User: The target is gluconate 2-dehydrogenase subunit 3: MRTVDRSNVALSAEDLDVLAGVLDTLIPPSDDGRFPGAGALGCARQVAENCGRVPGLLELLRSGLRELNHSSVARRGEPFHCLPPDAREQLLAEQSFVFPLVIQAYIAYYQHPAVLEALGLEPRPPHPLGYRMSDPGKEPAPNA

The starting nanobody, numbered sequentially: EVQLVESGGGLVQAGGSLRLSCVASGIPIRLLILAWYRQPPGNERDWVATIFLKKIKYADSVKGRFTVSRDNAKNTLYLQMNSLEPEDTATYYCWDRVFDIWGQGTLVTVSS

Structure prediction before any mutation:
């Protein structure tokens, strides 16, 4: 049986709101303002799309978001994305589904133009190994 | 580029304390799943502790003596080591599971 890629369509608007809260908890805006938060950047849809490309991961994400939100309401009286940052961190740290999500969050975040611009603005001394060609074979990496 | 750099190792008497630092660069440290490992001389690398968000897990051999903390503003992970014993002598490493990046290590020597 072929897995149908309907998982992206299966996330409800509330699921996406909870996911944005998760992303802002994982990758909040930096204290210096140079790195915006992942949820605020709207990374939720790209994360869901990326998860849909990995067998079973989008189902894991959906189930995890719903369990997290149910736990949030049961224990804190509010949806997860409405909690203050410390409460979100505490609840999210209890969730095993977070580990594979972090990788997908990183992928989506560091592809975003605003983040790429912030990285280009970081002060950085010349890398000590910048004159090494990085590869022992001397062959340049194939261009994609 | 994601990099991890450990510091704070040194020589300490048994019963003493030491605080190790692991500074991350290239990515907010909150995004990483970080762990402390240690490698005693001539032995394999042993897991010490793991931190992600507010969740911290410790190896049984260090529970109650070691404390992990994180300062997101300084992008730094700490390992506070108390009640040190000679068997804690090792090179201590910071490791990130997301990118499989290791630091260079910092040597801790506990004399009896």
């Amino acid at each position: 049986m072929r897995t149908v890629d309907r998982s992206n369509v299966a996330l409800s608007a509330e699921d996406l709101d909870v996911l944005a809260g998760v992303l802002d908890t994982l990758i909040p805006p930096s204290d210096d303002g140079r790195f915006p938060g992942a949820g605020a950047l709207g990374c939720a849809r790209q994360v869901a799309e990326n998860c849909g490309r990995v067998p079973g991961l989008l189902e894991l994400l959906r189930s995890g978001l719903r369990e997290l939100n149910h736990s949030s309401v049961a224990r804190r009286g509010e949806p997860f994305h409405c909690l203050p940052p410390d409460a979100r961190e505490q609840l999210l740290a209890e969730q095993s589904f977070v580990f594979p999500l972090v990788i997908q969050a990183y992928i989506a975040y560091y592809q975003h133009p605003a983040v790429l611009e912030a990285l280009g603005l970081e002060p950085r001394p010349p890398h000590p190994l910048g004159y090494r060609m990085s590869d022992p074979g001397k062959e340049p990496a194939p261009n994609a | 580029e994601v990099q991890l750099v450990e510091s704070g190792g040194g020589l300490v008497q048994a019963g003493g304390s030491l605080r190790l630092s692991c500074v991350a660069s290239g990515i907010p440290i909150r995004l990483l799943i970080l762990a402390w490992y240690r490698q005693p001389p001539g032995n394999e690398r042993d897991w010490v502790a793991t931190i992600f968000l507010k969740k911290i897990k410790y190896a049984d051999s260090v529970k109650g003596r070691f404390t992990v903390s994180r300062d997101n503003a300084k992008n730094t992970l700490y390992l506070q080591m108390n009640s040190l014993e000679p068997e804690d002598t090792a090179t201590y490493y910071c490791w990130d599971r997301v990118f499989d990046i290791w630091g260079q290590g910092t040597l801790v020597t506990v004399s009896s």

Model: All structures and binding outcomes here are computed predictions, not measurements.

User: What happens to affinity when L31I + F99R is introduced into the binder?

Model: Predicted affinity falls, so the starting design remains the parent. Its CDR1 Leu31 rests against target Ile27 and Tyr106, while its CDR3 Phe99 has no lasting contact. The mutant cannot be placed reliably, and neither replacement can be singled out.

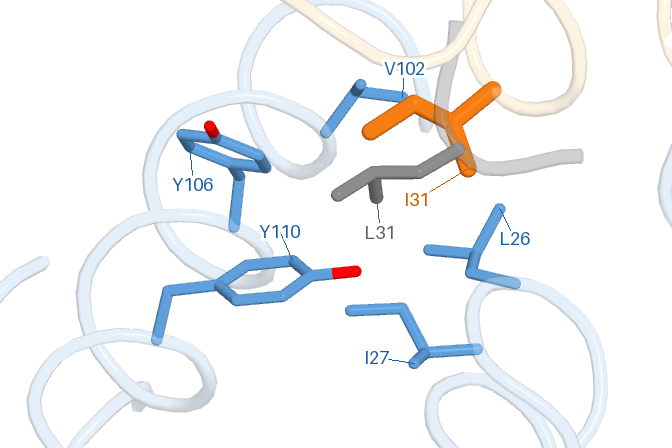
L31I near target Ile27 and Tyr106, with the old side chain gray, the new one orange and target residues blue. Each close-up shows one of several predicted models, with close polar atoms joined by dashes; the text follows the consensus of the predictions, so the two can differ.

User: Does R30T + F52G weaken binding?

Model: Yes, it is predicted to, leaving the pose uncertain. CDR1 Arg30 normally forms a salt bridge with target Glu89, and CDR2 Phe52 covers target Leu26, Val98, Phe99 and Val102. Losing the charge or the ring could be responsible.

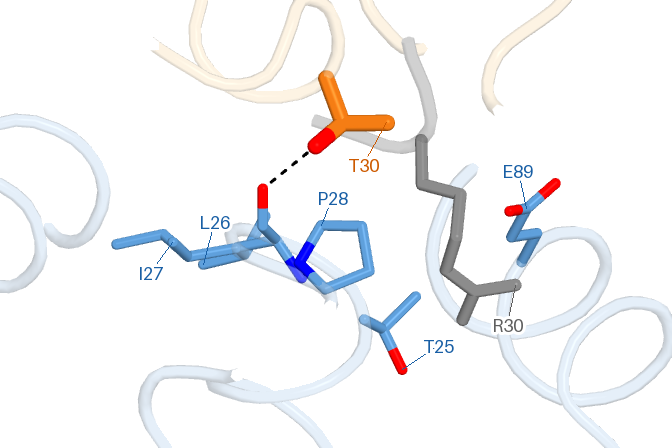
R30T near target Thr25, Pro28 and Glu89.

User: Is I27F + K54N enhancing, neutral or detrimental?

Model: Strongly enhancing in the prediction, and this becomes the parent. The pose shifts, and CDR1 Phe27 meets target Val102 and Tyr106, where isoleucine met Tyr106 and Tyr110. CDR2 Asn54 keeps lysine's contacts with target Glu89 and Gln90, adding hydrogen bonds to Glu89 and the backbone of Asp86 and Gln90. Aromatic packing, the compact amide or both may help.

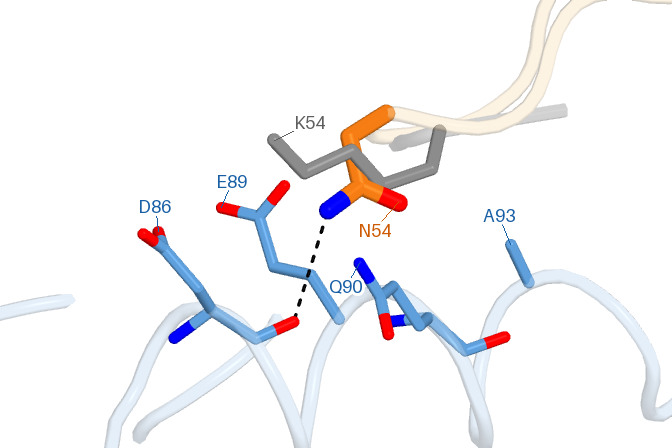
K54N near target Asp86, Glu89 and Gln90.

User: What happens to binding with L53M + K55L?

Model: Modelled binding gets much weaker, with no dependable pose. In the parent's CDR2, Leu53 nestles against target Glu89, Leu92 and Ala93, and Lys55 makes a salt bridge with target Glu94, which leucine cannot form.

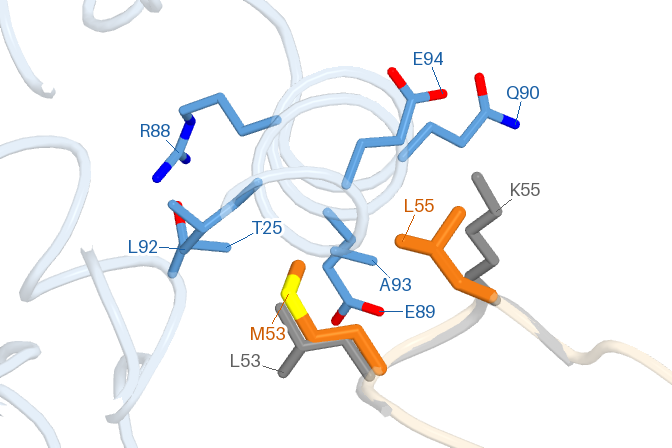
L53M + K55L overlaid on the parent's pose, near target Leu92, Ala93 and Glu94.

User: Does P28R + L31W make it bind better?

Model: No, predicted binding is far worse, and the pose is unresolved. Binder Pro28 and Leu31 both touch target Tyr106 in the parent, so a charge or a bulky ring may fit this hydrophobic patch poorly.

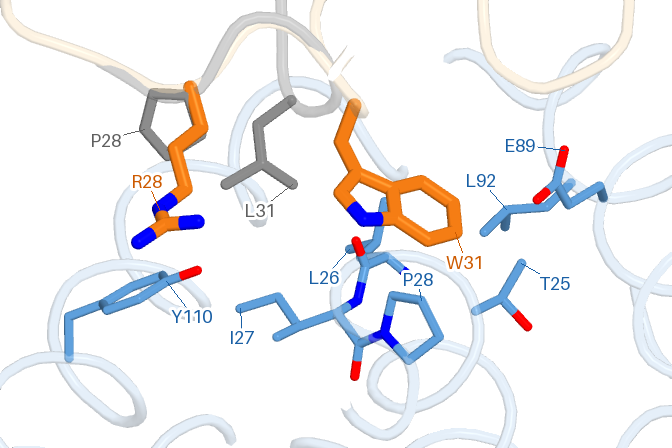
P28R + L31W overlaid on the parent's pose, near target Leu26, Ile27 and Tyr110.

User: What happens to affinity with R30Y + L31R?

Model: Computed affinity falls sharply, and no clear pose emerges. Tyrosine cannot reproduce binder Arg30's salt bridge, and Arg31 would bring a charge to where leucine lies against target Leu26, Val102 and Tyr106.

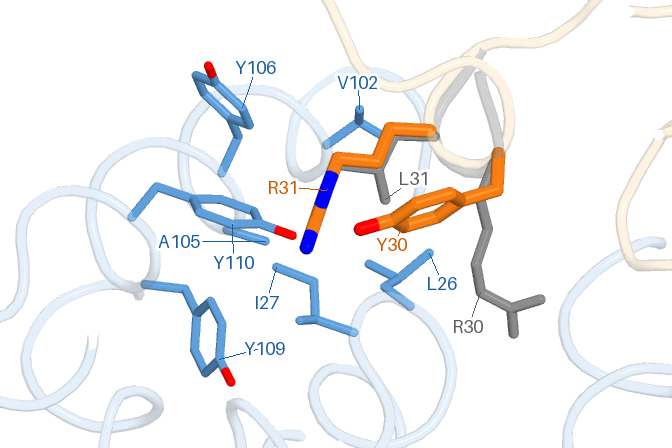
R30Y + L31R overlaid on the parent's pose, near target Leu26, Val102 and Tyr106.

User: Does F52M weaken binding?

Model: Yes, greatly, according to the prediction. Binder Met52 still reaches target Ala93 and Val98 but loses target Phe99 as the pose shifts. An extra hydrogen bond from binder Asn54 to target Glu89 does not compensate, suggesting that contact between the two rings matters.

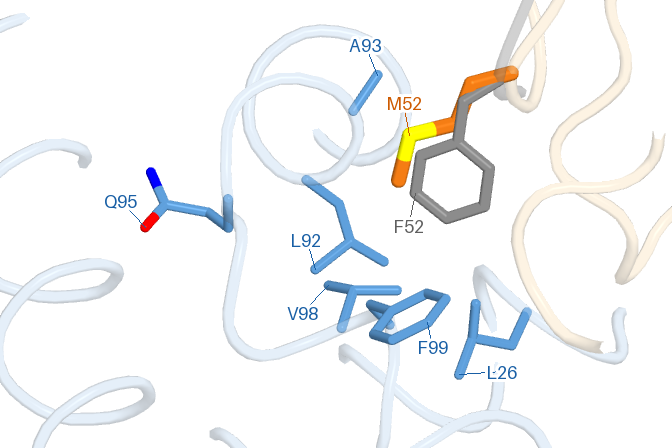
F52M near target Ala93, Val98 and Phe99.

User: How would you classify R30Y + R97W?

Model: Highly detrimental to predicted binding, with no trustworthy placement. The parent's Arg30 hydrogen-bonds to the backbone of target Thr25 and Leu26, and its CDR3 Arg97 lies against target Phe99. Rigid rings may substitute poorly for either flexible, charged side chain.

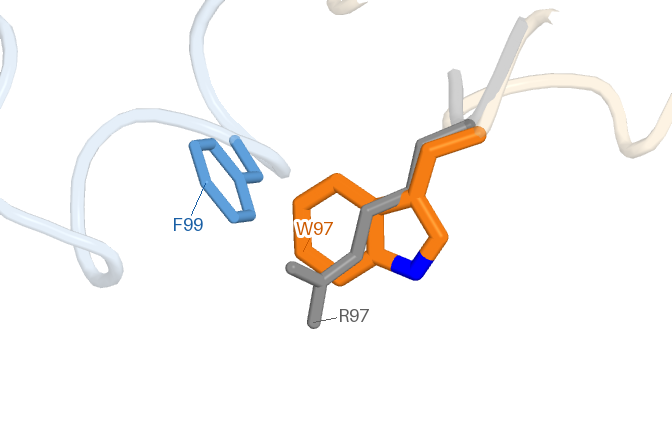
R97W overlaid on the parent's pose, near target Phe99.

User: What if we go with L31G + F52L?

Model: Binding is expected to get much weaker, and the pose is uncertain. Glycine removes the side chain facing target Leu26, Val102 and Tyr106, while leucine replaces the ring facing target Phe99, probably leaving too little hydrophobic contact.

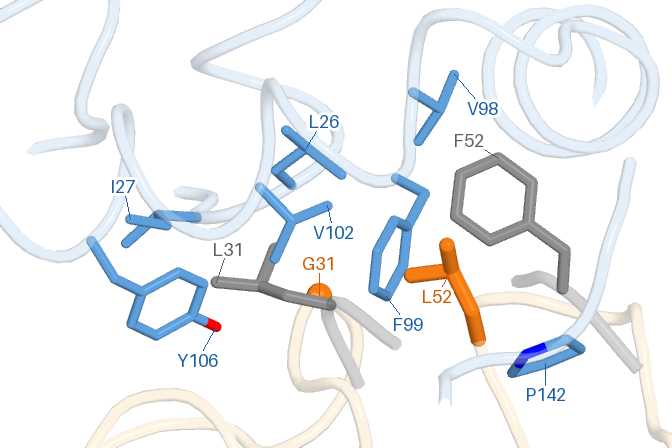
L31G + F52L near target Leu26, Phe99 and Tyr106.

User: Does F27I + R97E improve binding?

Model: No, modelled binding is far worse, without a settled pose. The binder gives up its ring against target Val102 and Tyr106 and reverses a charge beside target Phe99. Either change could be costly.

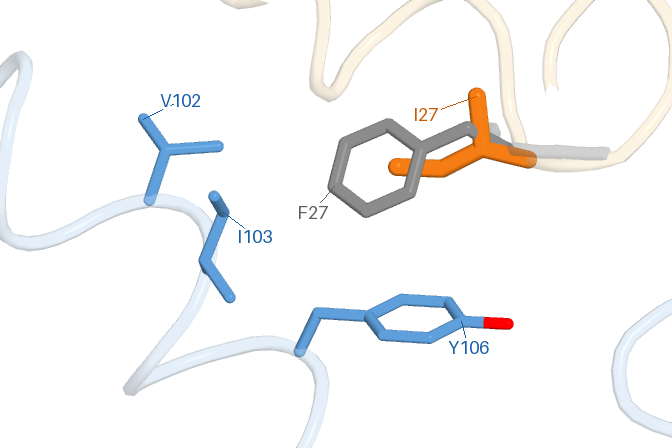
F27I overlaid on the parent's pose, near target Val102 and Tyr106.

User: What does R30G + L31Q do to affinity?

Model: Predicted affinity drops steeply, and the mutant has no convincing placement. Glycine strips away binder Arg30's charged side chain, and glutamine offers a polar amide to Leu31's largely nonpolar partners on the target.

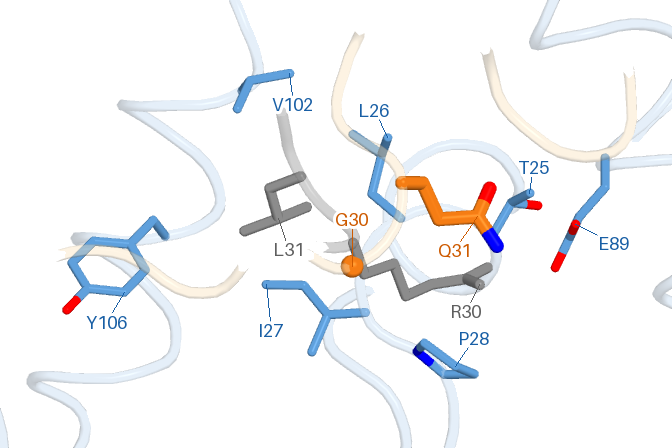
R30G + L31Q overlaid on the parent's pose, near target Leu26, Glu89 and Tyr106.

User: Does F52H + F99I weaken binding?

Model: Yes, severely in the prediction, leaving the pose undefined. Histidine is more polar than binder Phe52 and may suit target Val98 and Phe99 less well. The binder's own Phe99 touches target Ile103 in this parent, so its replacement could also contribute.

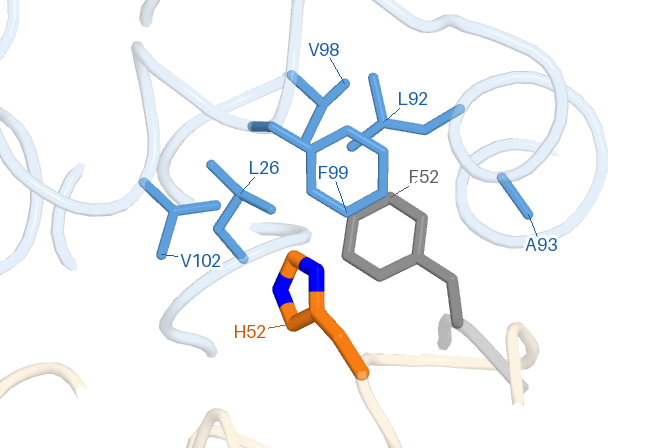
F52H near target Ala93, Val98 and Phe99.

User: Is F27V + F99Y enhancing, neutral or detrimental?

Model: Very detrimental to computed binding, with no reliable pose. Valine may be too short to span target Val102 and Tyr106 as binder Phe27 does, and tyrosine adds a hydroxyl near the target's nonpolar Ile103.

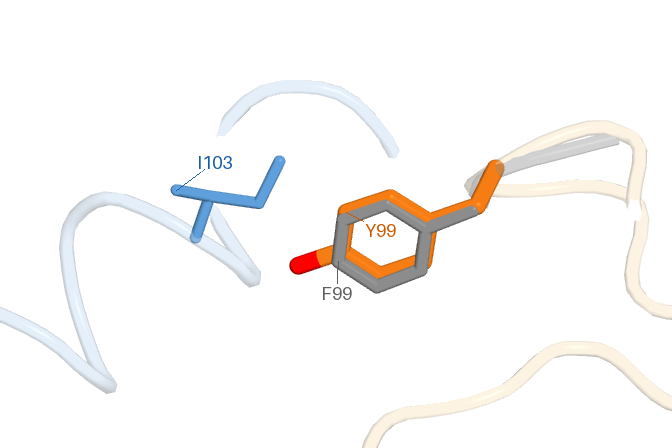
F99Y overlaid on the parent's pose, near target Ile103.

User: What happens if we go with I33A?

Model: Predicted binding improves, making this the parent. CDR1 Ala33 touches target Phe99, as isoleucine does, but the pose shifts. A smaller side chain may let the surfaces settle together, though the contacts alone do not explain the gain.

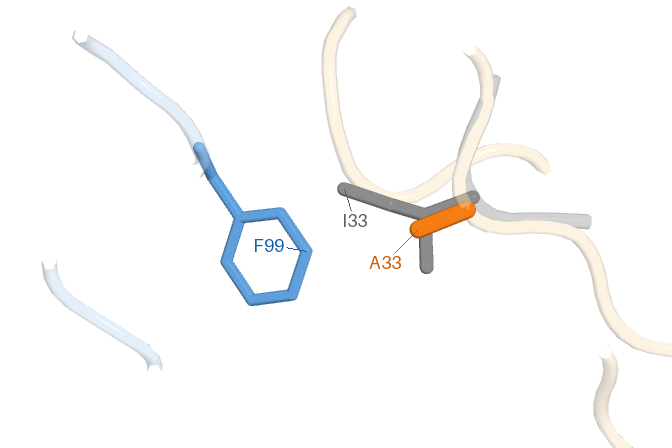
I33A near target Phe99.

User: Does F27G + P28A make it bind better?

Model: No, it is predicted to bind far worse. Binder Gly27 loses the ring's contacts with target Val102 and Tyr106, and binder residue 28 moves from target Tyr106 to Phe35 and Tyr110. Despite some new contacts, the shifted binder also loses Arg30's hydrogen bonds to target Thr25 and Leu26. The ring and rigid proline may help position CDR1.

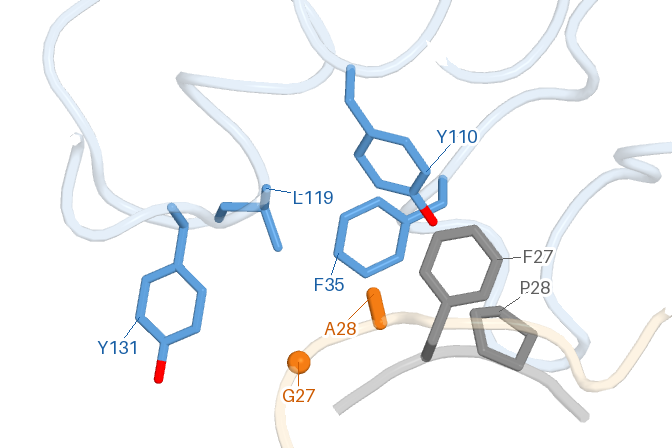
F27G + P28A, with the parent overlaid on the new pose, near target Phe35 and Tyr110.

User: What happens to affinity with L31I alone?

Model: Modelled affinity falls. Binder Ile31 keeps target Leu26 and Val102 but loses Ile27 and Tyr106, and binder Asn54 loses its hydrogen bond to target Asp86. Branching nearer the backbone probably limits its reach across the patch.

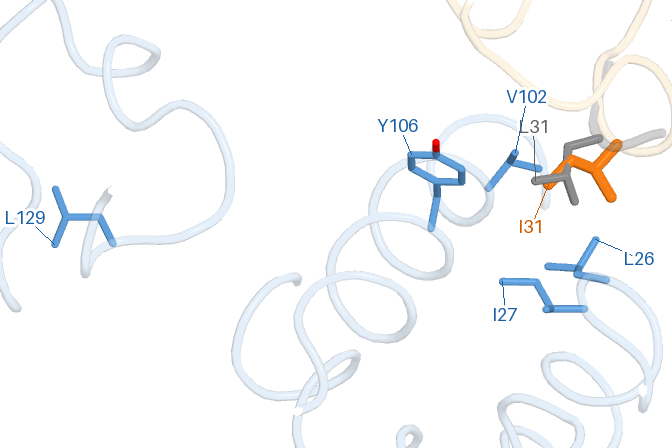
L31I near target Leu26, Ile27, Val102 and Tyr106.

User: Does L31M + D100S weaken binding?

Model: No, it strengthens predicted binding and becomes the parent. Binder Met31 keeps target Ile27, Val102 and Tyr106 while giving up Leu26, and binder Asn54 gains a backbone hydrogen bond to target Gln90. CDR3 position 100 has no stable contact before or after. Methionine's flexibility may help, but so might removing aspartate's charge.

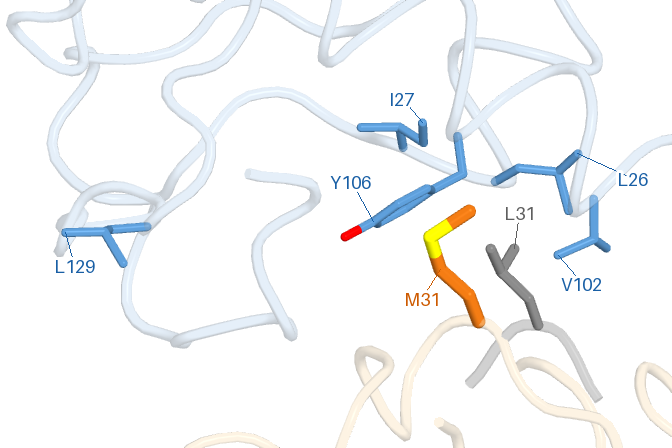
L31M near target Ile27, Val102 and Tyr106.

User: How would you classify R30K + V98A?

Model: Strongly detrimental in the prediction, with the pose in doubt. In this parent, Arg30 only leans on target Pro28, while CDR3 Val98 contacts target Val102 and Ile103. Lysine preserves the charge but changes the shape, and alanine may leave a gap.

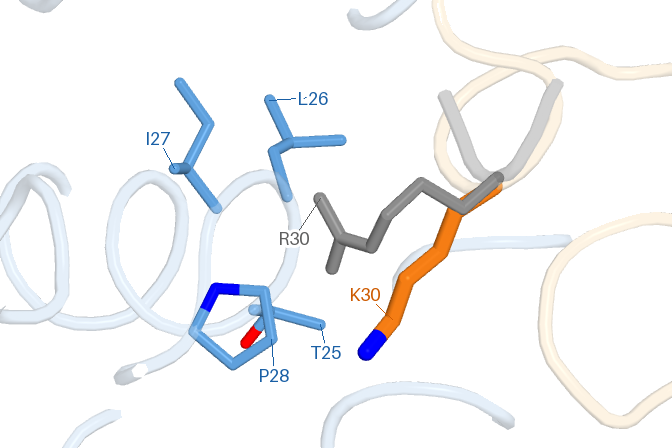
R30K overlaid on the parent's pose, near target Thr25 and Pro28.

User: Which design is best overall?

Model: The one carrying I27F + L31M + I33A + K54N + D100S, with a confidently modelled interface and far better predicted binding than the start: EVQLVESGGGLVQAGGSLRLSCVASGFPIRMLALAWYRQPPGNERDWVATIFLNKIKYADSVKGRFTVSRDNAKNTLYLQMNSLEPEDTATYYCWDRVFSIWGQGTLVTVSS

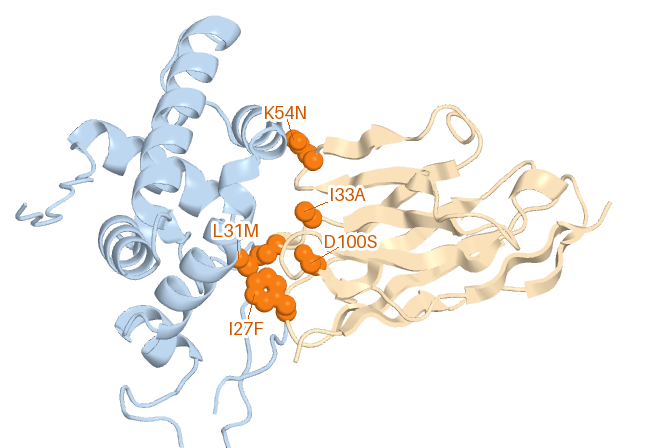
The final complex, with the target pale blue, the binder pale orange and replaced side chains as orange spheres.

User: What does this target want from a binder?

Model: The predictions favor hydrophobic cover for target Val102 and Tyr106, supplied by binder Phe27, Pro28 and methionine or leucine at 31. Around target Phe99, they favor phenylalanine at binder position 52 and a small alanine at 33. The best design also keeps CDR3 Arg97 against target Phe99, and binder Val98 and Phe99 against target Ile103.

Along target Asp86 to Glu94, the favored CDR2 offers nonpolar Leu53, hydrogen-bonding Asn54 and positively charged Lys55.

The clearest things to avoid are methionine at binder position 52 and isoleucine at 31, each of which lowers predicted binding alone. Every mutant replacing binder Arg30 or Phe27, or putting a polar residue, glycine or tryptophan at 31, also fares worse, though that evidence comes only from paired replacements.